# Binder Mutations Against a Bacteroidota/Chlorobiota Endonuclease

The target is an endonuclease from the Bacteroidota/Chlorobiota group; the sequence shown may be one domain of it.

Target sequence: MFQVYALYSPRFDEIYIGYSTNAKKRLASHNNERNKSYTKRYRPWKIVFTEEFDTRSEAMRRERELKTAKGREYVWSKVKEMFG

Starting antibody, heavy-chain then light-chain variable domain: VH: DVQLQESGPSLVKPSQTLSLTCSVTGDSIRNYGWSWIRKFPGNRLEYMGYVSRVGFTIYNPSLKSRISITRDTSKNQYYLDLNSVTTEDTATYYCANLALDYWGQGTLVTVSA VL: DIVLTQSPATLSVTPGNSVSLSCRASQSIGDFLHWYQQKSHESPRLLIKFASELESGIPSRFSGSGSGTDFTLSINSVETEDFGMYFCQQALSLLATFGGGTKLEIK

Here is the predicted structure of the unmutated complex.
């Protein structure tokens, strides 16, 4: 089971799209003070939504789709629904 | 370099609407979220709210019935409207980016009869 | 709501001495605490982000420590330019909140 997830940073008004086998554990990693990736500077992140897939290939395809201009519009519409 | 500057009246009468403009230079306001903050006499800071890059707003609950933050991306400006002001709204008003690392110079608004 | 309590309200110091300013949160906020300086007639200036990360361009005599609920801003060998207001700000919530400030003044 693979999850595609979208995150929102309220303090920077930023989104992040990724995939993993455990989106909740990945969120905790993004928010950890020992995070060494670029997502550290935008902490704290909040999950906007997750989508589940049976295979890695399906999750990777969906992640790429969400990272397109149209996909990012969809993510932002979900941010607006959740926080607006 | 991003620069912010507040403009608007320095004196507003009770019950009127306080209206301020923040002019932004150095980048497009559509790329970021933008905030209003005020400092009361006695040095208390209050975060008032923000407008997101996609236009939704989040307001301090203490102000939500009175506050409106809007923007005009063609002018690279965003605005504060605070309705039904009282003398308790006398403060220095700041615009800032959402991360609060770029601030305008501040503008003192006095609410007085 | 997260309440930040700063102490002392006023701190008098002779230049050259070192000081520590306290900020306490009403609930754990991890390392999501920033420090600002505001001198007379100026805008707030970010000093420290995430409790301990010195902002670019800020003198190394400033440092931050703490996590959870108790946070400290330290100034080693205070200079005359350091006098003014100091605010802590929590960065965990959707909306920022600020402490009541500590005024650092010349003794």
């Amino acid at each position: 089971m693979f999850q595609v997830y979208a995150l929102y940073s309220p303090r920077f008004d930023e989104i992040y799209i990724g995939y993993s086998t455990n989106a909740k554990k990945r969120l905790a990693s993004h928010n950890n003070e020992r995070n060494k990736s670029y997502t550290k500077r935008y902490r704290p992140w909040k999950i906007v939504f997750t989508e589940e897939f049976d295979t890695r290939s399906e999750a990777m395809r969906r992640e790429r789709e969400l990272k397109t201009a149209k996909g990012r519009e969809y993510v932002w519409s979900k941010v607006k629904e959740m926080f607006g | 370099d991003v620069q912010l500057q507040e403009s608007g009246p320095s004196l507003v009468k009770p019950s009127q609407t306080l209206s301020l403009t923040c002019s932004v230079t150095g980048d497009s306001i559509r790329n970021y979220g933008w905030s209003w903050i005020r400092k009361f006499p006695g040095n208390r800071l209050e975060y008032m709210g923000y407008v997101s890059r996609v236009g939704f707003t989040i307001y301090n609950p203490s102000l939500k019935s009175r506050i409106s933050i809007t923007r005009d991306t063609s002018k690279n400006q965003y605005y504060l409207d605070l309705n039904s002001v009282t003398t308790e709204d006398t403060a220095t008003y700041y615009c800032a980016n959402l991360a609060l690392d770029y601030w305008g110079q501040g503008t003192l608004v006095t609410v007085s009869a | 709501d997260i309440v930040l309590t700063q102490s002392p309200a006023t701190l008098s110091v002779t230049p050259g001495n070192s000081v520590s300013l306290s900020c306490r949160a009403s609930q754990s906020i991890g390392d999501f605490l920033h420090w600002y300086q505001q001198k007379s007639h100026e805008s707030p200036r970010l000093l420290i982000k995430f409790a301990s990360e010195l902002e670019s361009g800020i003198p190394s005599r400033f440092s931050g420590s703490g996590s959870g609920t108790d946070f400290t801003l330290s100034i080693n060998s205070v200079e005359t330019e350091d006098f003014g207001m100091y605010f802590c700000q929590q960065a965990l919530s959707l909306l920022a909140t600020f402490g009541g400030g500590t005024k650092l003044e010349i003794k």

Structures and outcomes alike are computed, not measured: the effect of each sequence change is inferred from how a structure prediction model scores the interface. Residues are numbered sequentially along each chain as shown.

## Heavy-chain G33T + R53L

The first mutant changes two heavy-chain positions. G33, in CDR-H1, only grazes target D13. R53, in CDR-H2, does much more: it forms salt bridges with target D13 and E14, hydrogen-bonds to D13 through both its backbone and its side chain, and packs against D13 and W76.

The predicted effect is strongly negative, and the starting design remains the parent. No reliable placement emerges for either new residue, so there are no new contacts to read. A likely factor is that leucine has no charge to offer the two acidic target residues, though the pairing with G33T leaves the blame unassigned.

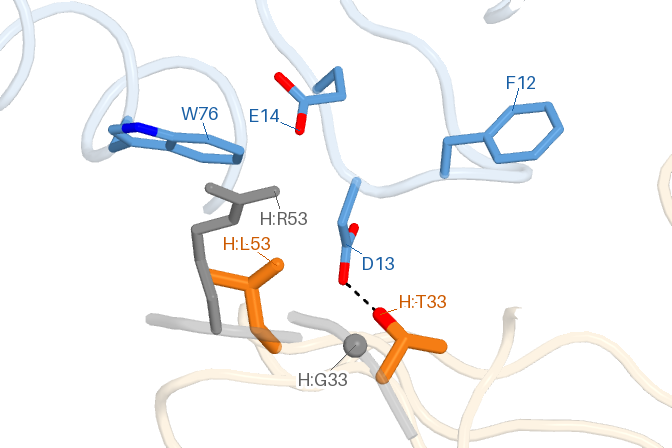
Close-up of heavy-chain R53L and G33T, with the old side chains in gray, the new ones in orange and target residues F12, D13, E14 and W76 in blue. Each close-up shows one of several predicted models, with close polar atoms joined by dashes; some don't hold up in repeat predictions, and the text doesn't count them.

## Heavy-chain R53K + light-chain G30S

This mutant returns to R53, now replacing it with lysine, another positively charged residue. The second mutation, G30S in CDR-L1, sits where the glycine has no steady contact with the target.

The mutant ranks higher than the parent and replaces it, so both mutations are carried forward. K53 keeps the hydrogen bonds to target D13, the salt bridge with E14 and the packing on W76, but loses the salt bridge with D13. Nearby heavy-chain S52 gains a hydrogen bond to D13, while S30 still touches nothing steadily. Keeping a positive charge beside the acidic pair probably matters; why lysine should outrank arginine is not clear from the contacts.

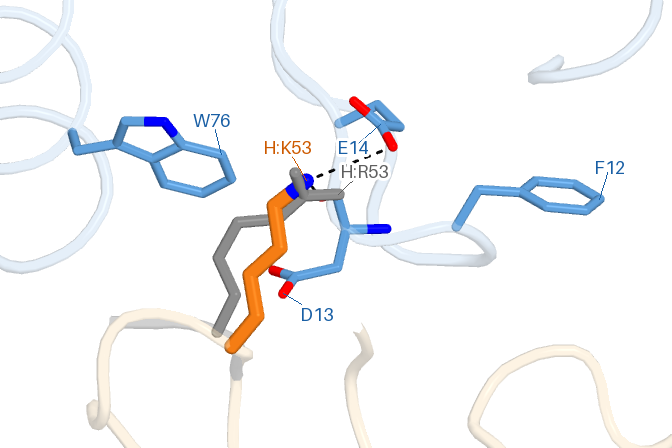
Close-up of heavy-chain R53K with target residues F12, D13, E14 and W76.

## Heavy-chain L98D + light-chain A91I

L98, in CDR-H3, packs on target R11, F12 and D13. A91, in CDR-L3, packs on target R11. The mutant puts an acid at the first position and a larger hydrophobic residue at the second.

The predicted effect is neutral, and the parent stays. D98 still packs on R11 and F12 and its side chain hydrogen-bonds to the backbone of D13, but it also brings a negative charge close to that aspartate. I91 packs on R11 and P44. The new hydrogen bond and the like-charge contact may roughly offset each other.

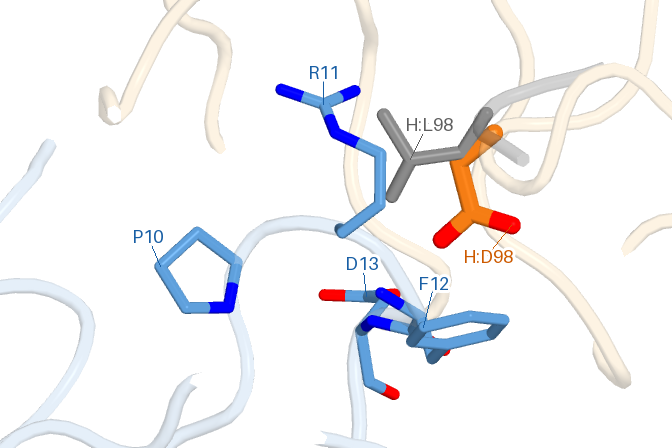
Close-up of heavy-chain L98D with target residues P10, R11, F12 and D13.

## Light-chain F32Y

F32, in CDR-L1, packs on target R43 and P44. Tyrosine keeps the aromatic ring and adds a hydroxyl group.

There is essentially no predicted change, and the parent is kept. Y32 preserves the packing and adds a side-chain hydrogen bond to the backbone of target N31. That extra bond seems to bring little, perhaps because a polar group must give up water to form it.

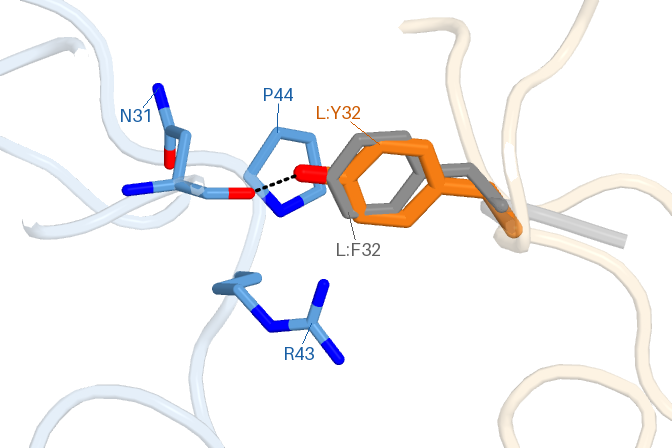
Close-up of light-chain F32Y with target residues N31, R43 and P44.

## Heavy-chain F56G + T57S

Both mutations fall in CDR-H2. In the parent, F56 packs on target Y8, W76, V79 and K80, while T57 makes only marginal contact with F83 and G84.

The mutant ranks far lower, so neither mutation is kept. G56 retains just a faint contact with K80, and S57 sits much as T57 did. The likely reason is the loss of a large aromatic side chain from a mostly hydrophobic patch, although the two mutations were not separated.

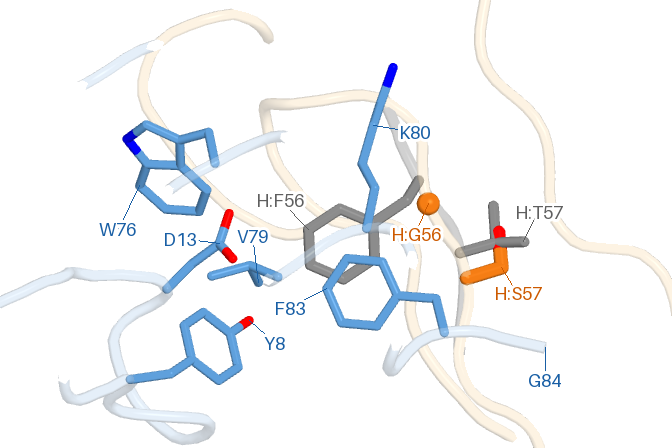
Close-up of heavy-chain F56G and T57S with target residues Y8, D13, W76, V79, K80, F83 and G84.

## Heavy-chain S52Q + L98R

S52, in CDR-H2, hydrogen-bonds to target D13. L98 packs on target R11, F12 and D13. Here a longer polar side chain replaces the serine, and a positively charged one replaces the leucine.

The predicted effect is negative by a wide margin, and the parent is unchanged. Neither new residue can be placed with confidence. An arginine at 98 would put like charge near target R11, which may contribute, but the bulkier Q52 could equally be involved.

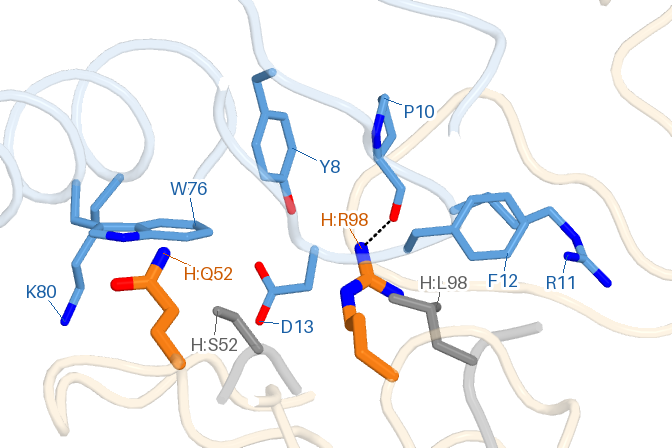
Close-up of heavy-chain S52Q and L98R with target residues Y8, P10, R11, F12, D13, W76 and K80.

## Heavy-chain V54M

V54, in CDR-H2, packs on target W76. This single mutation swaps it for the longer, more flexible methionine.

The mutant ranks higher and becomes the new parent, with V54M added to R53K and G30S. M54 packs on the same tryptophan. The contact partner has not changed, so the gain may come from a larger hydrophobic side chain covering more of the aromatic surface.

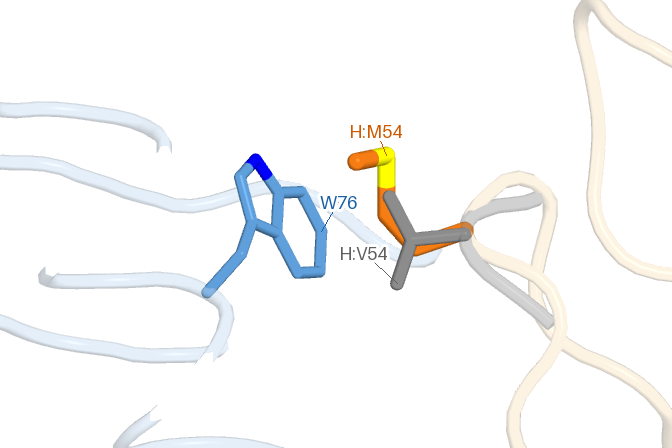
Close-up of heavy-chain V54M with target residue W76.

## Heavy-chain I58V + L98N

I58, in CDR-H2, packs on target F83, and V58 would be slightly smaller. L98 in this parent packs on target R11 and D13, and asparagine would replace its hydrophobic side chain with a polar one.

The predicted effect is positive, and both mutations are carried forward. V58 now only skims F83. N98 packs on R11, bonds to that residue through its backbone, and uses its side chain to hydrogen-bond to the backbone of P10. Elsewhere, heavy-chain K53 packs on D13 again, and the backbone of light-chain S93 bonds to R11. The new polar contacts at 98 are the likelier source of the gain, since contact at 58 shrinks, but the pair was not tested apart.

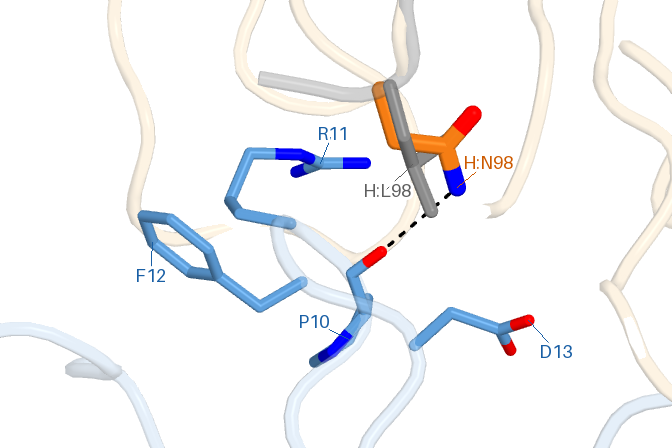
Close-up of heavy-chain L98N with target residues P10, R11, F12 and D13.

## Heavy-chain Y32L + S52D

Y32, in CDR-H1, lies at the edge of contact with target D13. S52 hydrogen-bonds to that same aspartate. The mutant removes an aromatic ring at the first position and introduces a negative charge at the second.

It ranks far lower, and the parent holds. The modelled antibody moves to a different place on the target, where D52 forms a salt bridge with R61 and packs on E58, and L32 lies near D54. A negative charge at 52 would probably be repelled by D13 in the original arrangement, though Y32L may also play a part.

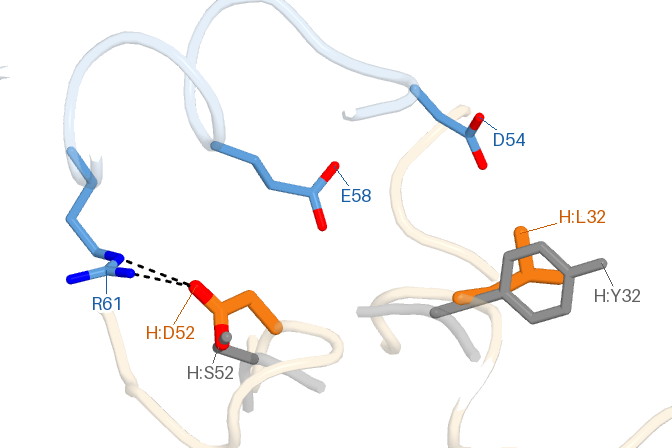
Close-up of heavy-chain S52D and Y32L, with the old binder laid onto the new pose and target residues D54, E58 and R61 drawn.

## Light-chain F32Y on the current parent

The same mutation is now made in a background that also carries V54M, I58V and L98N. F32 still packs on target R43 and P44.

This time the predicted effect is negative, and F32 stays. Y32 again packs on both residues and hydrogen-bonds to the backbone of N31, just as before. The contacts therefore do not explain why the mutation fares worse here.

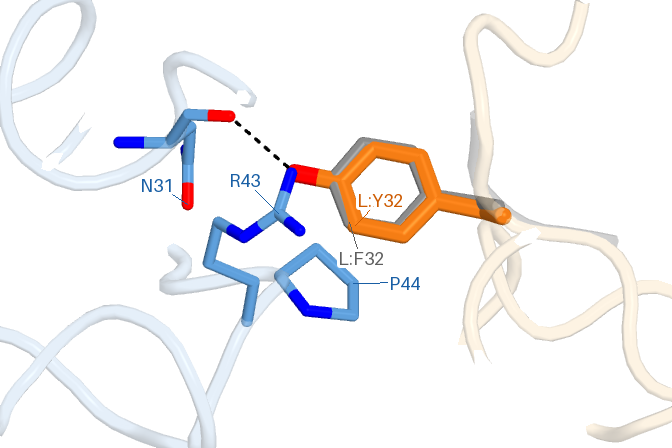
Close-up of light-chain F32Y with target residues N31, R43 and P44.

## Light-chain F50Y + A96P

F50, in CDR-L2, packs on target R43. A96, in CDR-L3, has no steady contact. The mutations add a hydroxyl group at 50 and a rigid proline at 96.

The mutant ranks higher, making it the new parent with both mutations included. Y50 keeps its packing on R43 and gains side-chain hydrogen bonds to the backbone of R41 and R43. P96 packs on R11, while the backbone bond from light-chain S93 to R11 disappears. Added contact at both positions may explain the gain; their shares cannot be told apart.

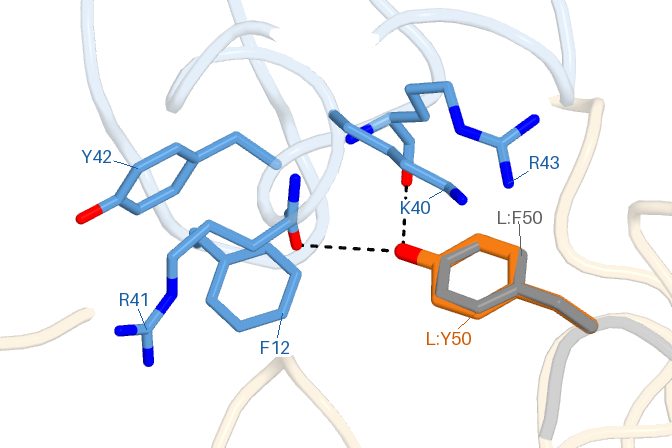
Close-up of light-chain F50Y with target residues F12, K40, R41, Y42 and R43.

## Light-chain L94P

L94, in CDR-L3, packs on target P10 and F83, and its backbone hydrogen-bonds to R11. Proline is more compact and more rigid.

The two rank about level, so the parent is retained. P94 keeps all of those contacts and adds packing on K46, while heavy-chain Y47 gains a hydrogen bond to R11. With the original contacts intact, a neutral result is plausible.

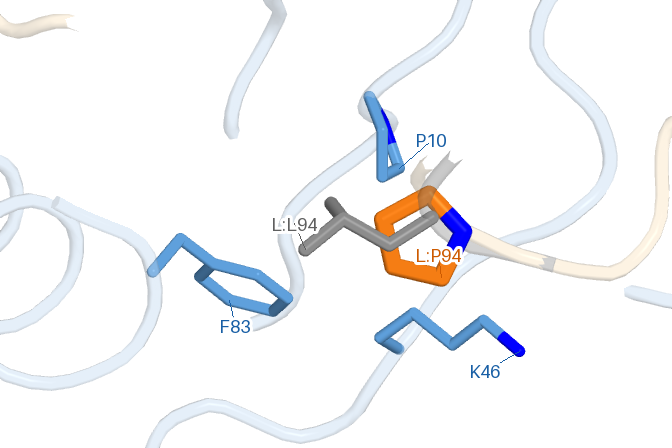
Close-up of light-chain L94P with target residues P10, K46 and F83.

## Heavy-chain N98F + light-chain L92F

N98 hydrogen-bonds through its side chain to the backbone of target P10 and through its own backbone to R11, on which it also packs. L92, in CDR-L3, makes a backbone hydrogen bond to target K46. Phenylalanine replaces both.

The predicted effect is heavily negative, and the parent survives. F98 packs broadly on P10, R11, F12 and D13 but loses the hydrogen bonds. F92 has only slight contact with P44 and K46, while light-chain A91 now packs on R11. Extra aromatic packing apparently does not make up for the lost polar contacts, whichever mutation costs more.

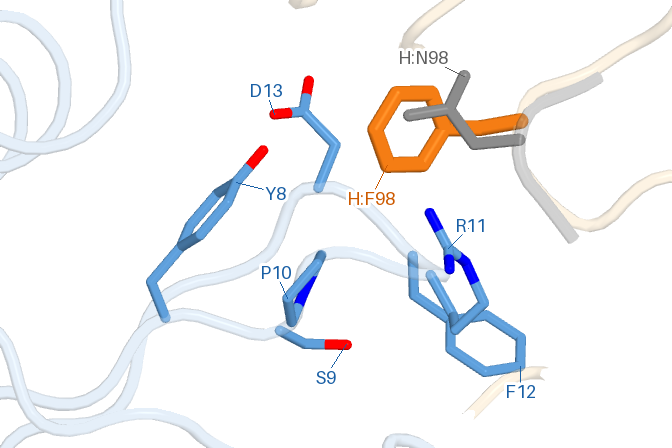
Close-up of heavy-chain N98F with target residues Y8, S9, P10, R11, F12 and D13.

## Heavy-chain G33E + light-chain P96E

G33 again sits at the margin of target D13, and P96 packs on target R11. Both become glutamate.

The mutant falls far below the parent, which is kept. E96 does form a salt bridge with R11, and heavy-chain A99 and light-chain Y36 gain hydrogen bonds to the same residue. However, E33 packs on F12 and D13 with its negative charge close to the aspartate, K53 no longer packs on D13, and N98 loses its backbone bond to R11 and its packing there. Repulsion between E33 and D13 is a reasonable suspect.

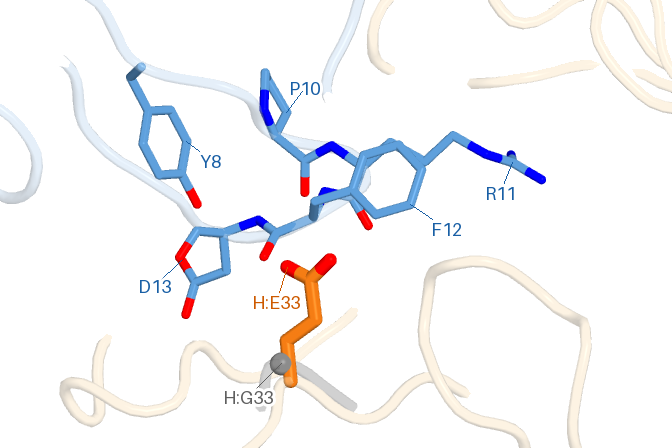
Close-up of heavy-chain G33E with target residues Y8, P10, R11, F12 and D13.

## Heavy-chain K53S

K53 forms a salt bridge with target E14, hydrogen-bonds to D13 through backbone and side chain, and packs on D13 and W76. Serine is short and uncharged.

On its own, this mutation ranks lower than the parent, and K53 remains. S53 keeps the backbone bond to D13 and makes a side-chain hydrogen bond to it, but the salt bridge and the packing are gone. The loss of charge and reach probably accounts for the drop.

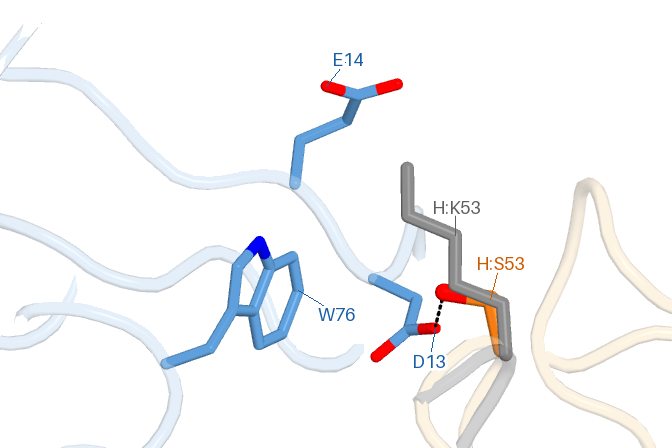
Close-up of heavy-chain K53S with target residues D13, E14 and W76.

## Light-chain Y50F + L95F

Y50 packs on target R43 and hydrogen-bonds through its side chain to the backbone of R41 and R43. L95, in CDR-L3, has only a light touch on R11.

No real difference is predicted, and the parent stands. F50 keeps the packing but loses both hydrogen bonds, F95 has no steady contact, and heavy-chain Y47 gains a hydrogen bond to R11. That new bond may offset part of the loss.

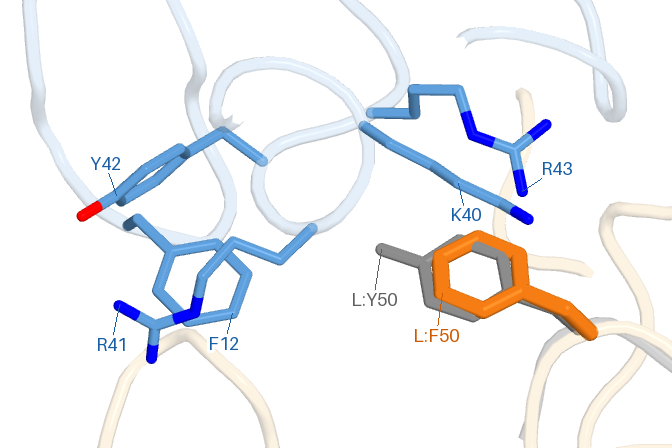
Close-up of light-chain Y50F with target residues F12, K40, R41, Y42 and R43.

## The final design

The best-ranked design is the parent formed at F50Y + A96P. It carries heavy-chain R53K, V54M, I58V and L98N with light-chain G30S, F50Y and A96P, and is predicted to rank far above the starting antibody.

Final antibody, heavy-chain then light-chain variable domain: VH: DVQLQESGPSLVKPSQTLSLTCSVTGDSIRNYGWSWIRKFPGNRLEYMGYVSKMGFTVYNPSLKSRISITRDTSKNQYYLDLNSVTTEDTATYYCANNALDYWGQGTLVTVSA VL: DIVLTQSPATLSVTPGNSVSLSCRASQSISDFLHWYQQKSHESPRLLIKYASELESGIPSRFSGSGSGTDFTLSINSVETEDFGMYFCQQALSLLPTFGGGTKLEIK

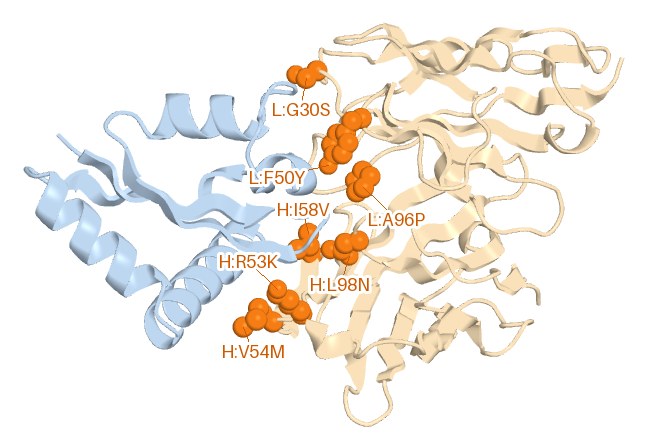
The whole final complex, with the target in pale blue, the binder in pale orange and the side chains that differ from the start as orange spheres.

## What this target wants from a binder

The predictions favor a heavy chain that brings positive charge to target D13 and E14. Position 53 carries this role: lysine ranks best, serine alone ranks lower, and leucine did badly alongside G33T. Around it, negative charge looks risky, since the mutants containing S52D and G33E both fell sharply, though each had a partner mutation. Small residues at 52 and 33 are the safer choice, as S52Q and G33T also appeared in poorly ranked pairs.

Next to this acidic patch, target W76 favors a flexible hydrophobic side chain at heavy-chain 54, where methionine outranks valine. Position 56 probably needs a large aromatic residue to cover W76, V79 and K80.

At heavy-chain 98, facing P10 and R11, a compact polar side chain looks best. Asparagine came with a gain, aspartate was neutral, and arginine and phenylalanine appeared in mutants that fell far, all in pairs.

On the light chain, an aromatic residue at 50 suits R43, but tyrosine's hydroxyl is not clearly essential. Phenylalanine at 32 is the safer choice over tyrosine, and position 94 accepts either leucine or proline. Proline at 96 belongs to a favorable pair, while a salt bridge to R11 from glutamate there did not rescue its mutant. The broader lesson is that one added contact does not guarantee a better prediction: it has to come without disturbing the contacts around D13 and R11.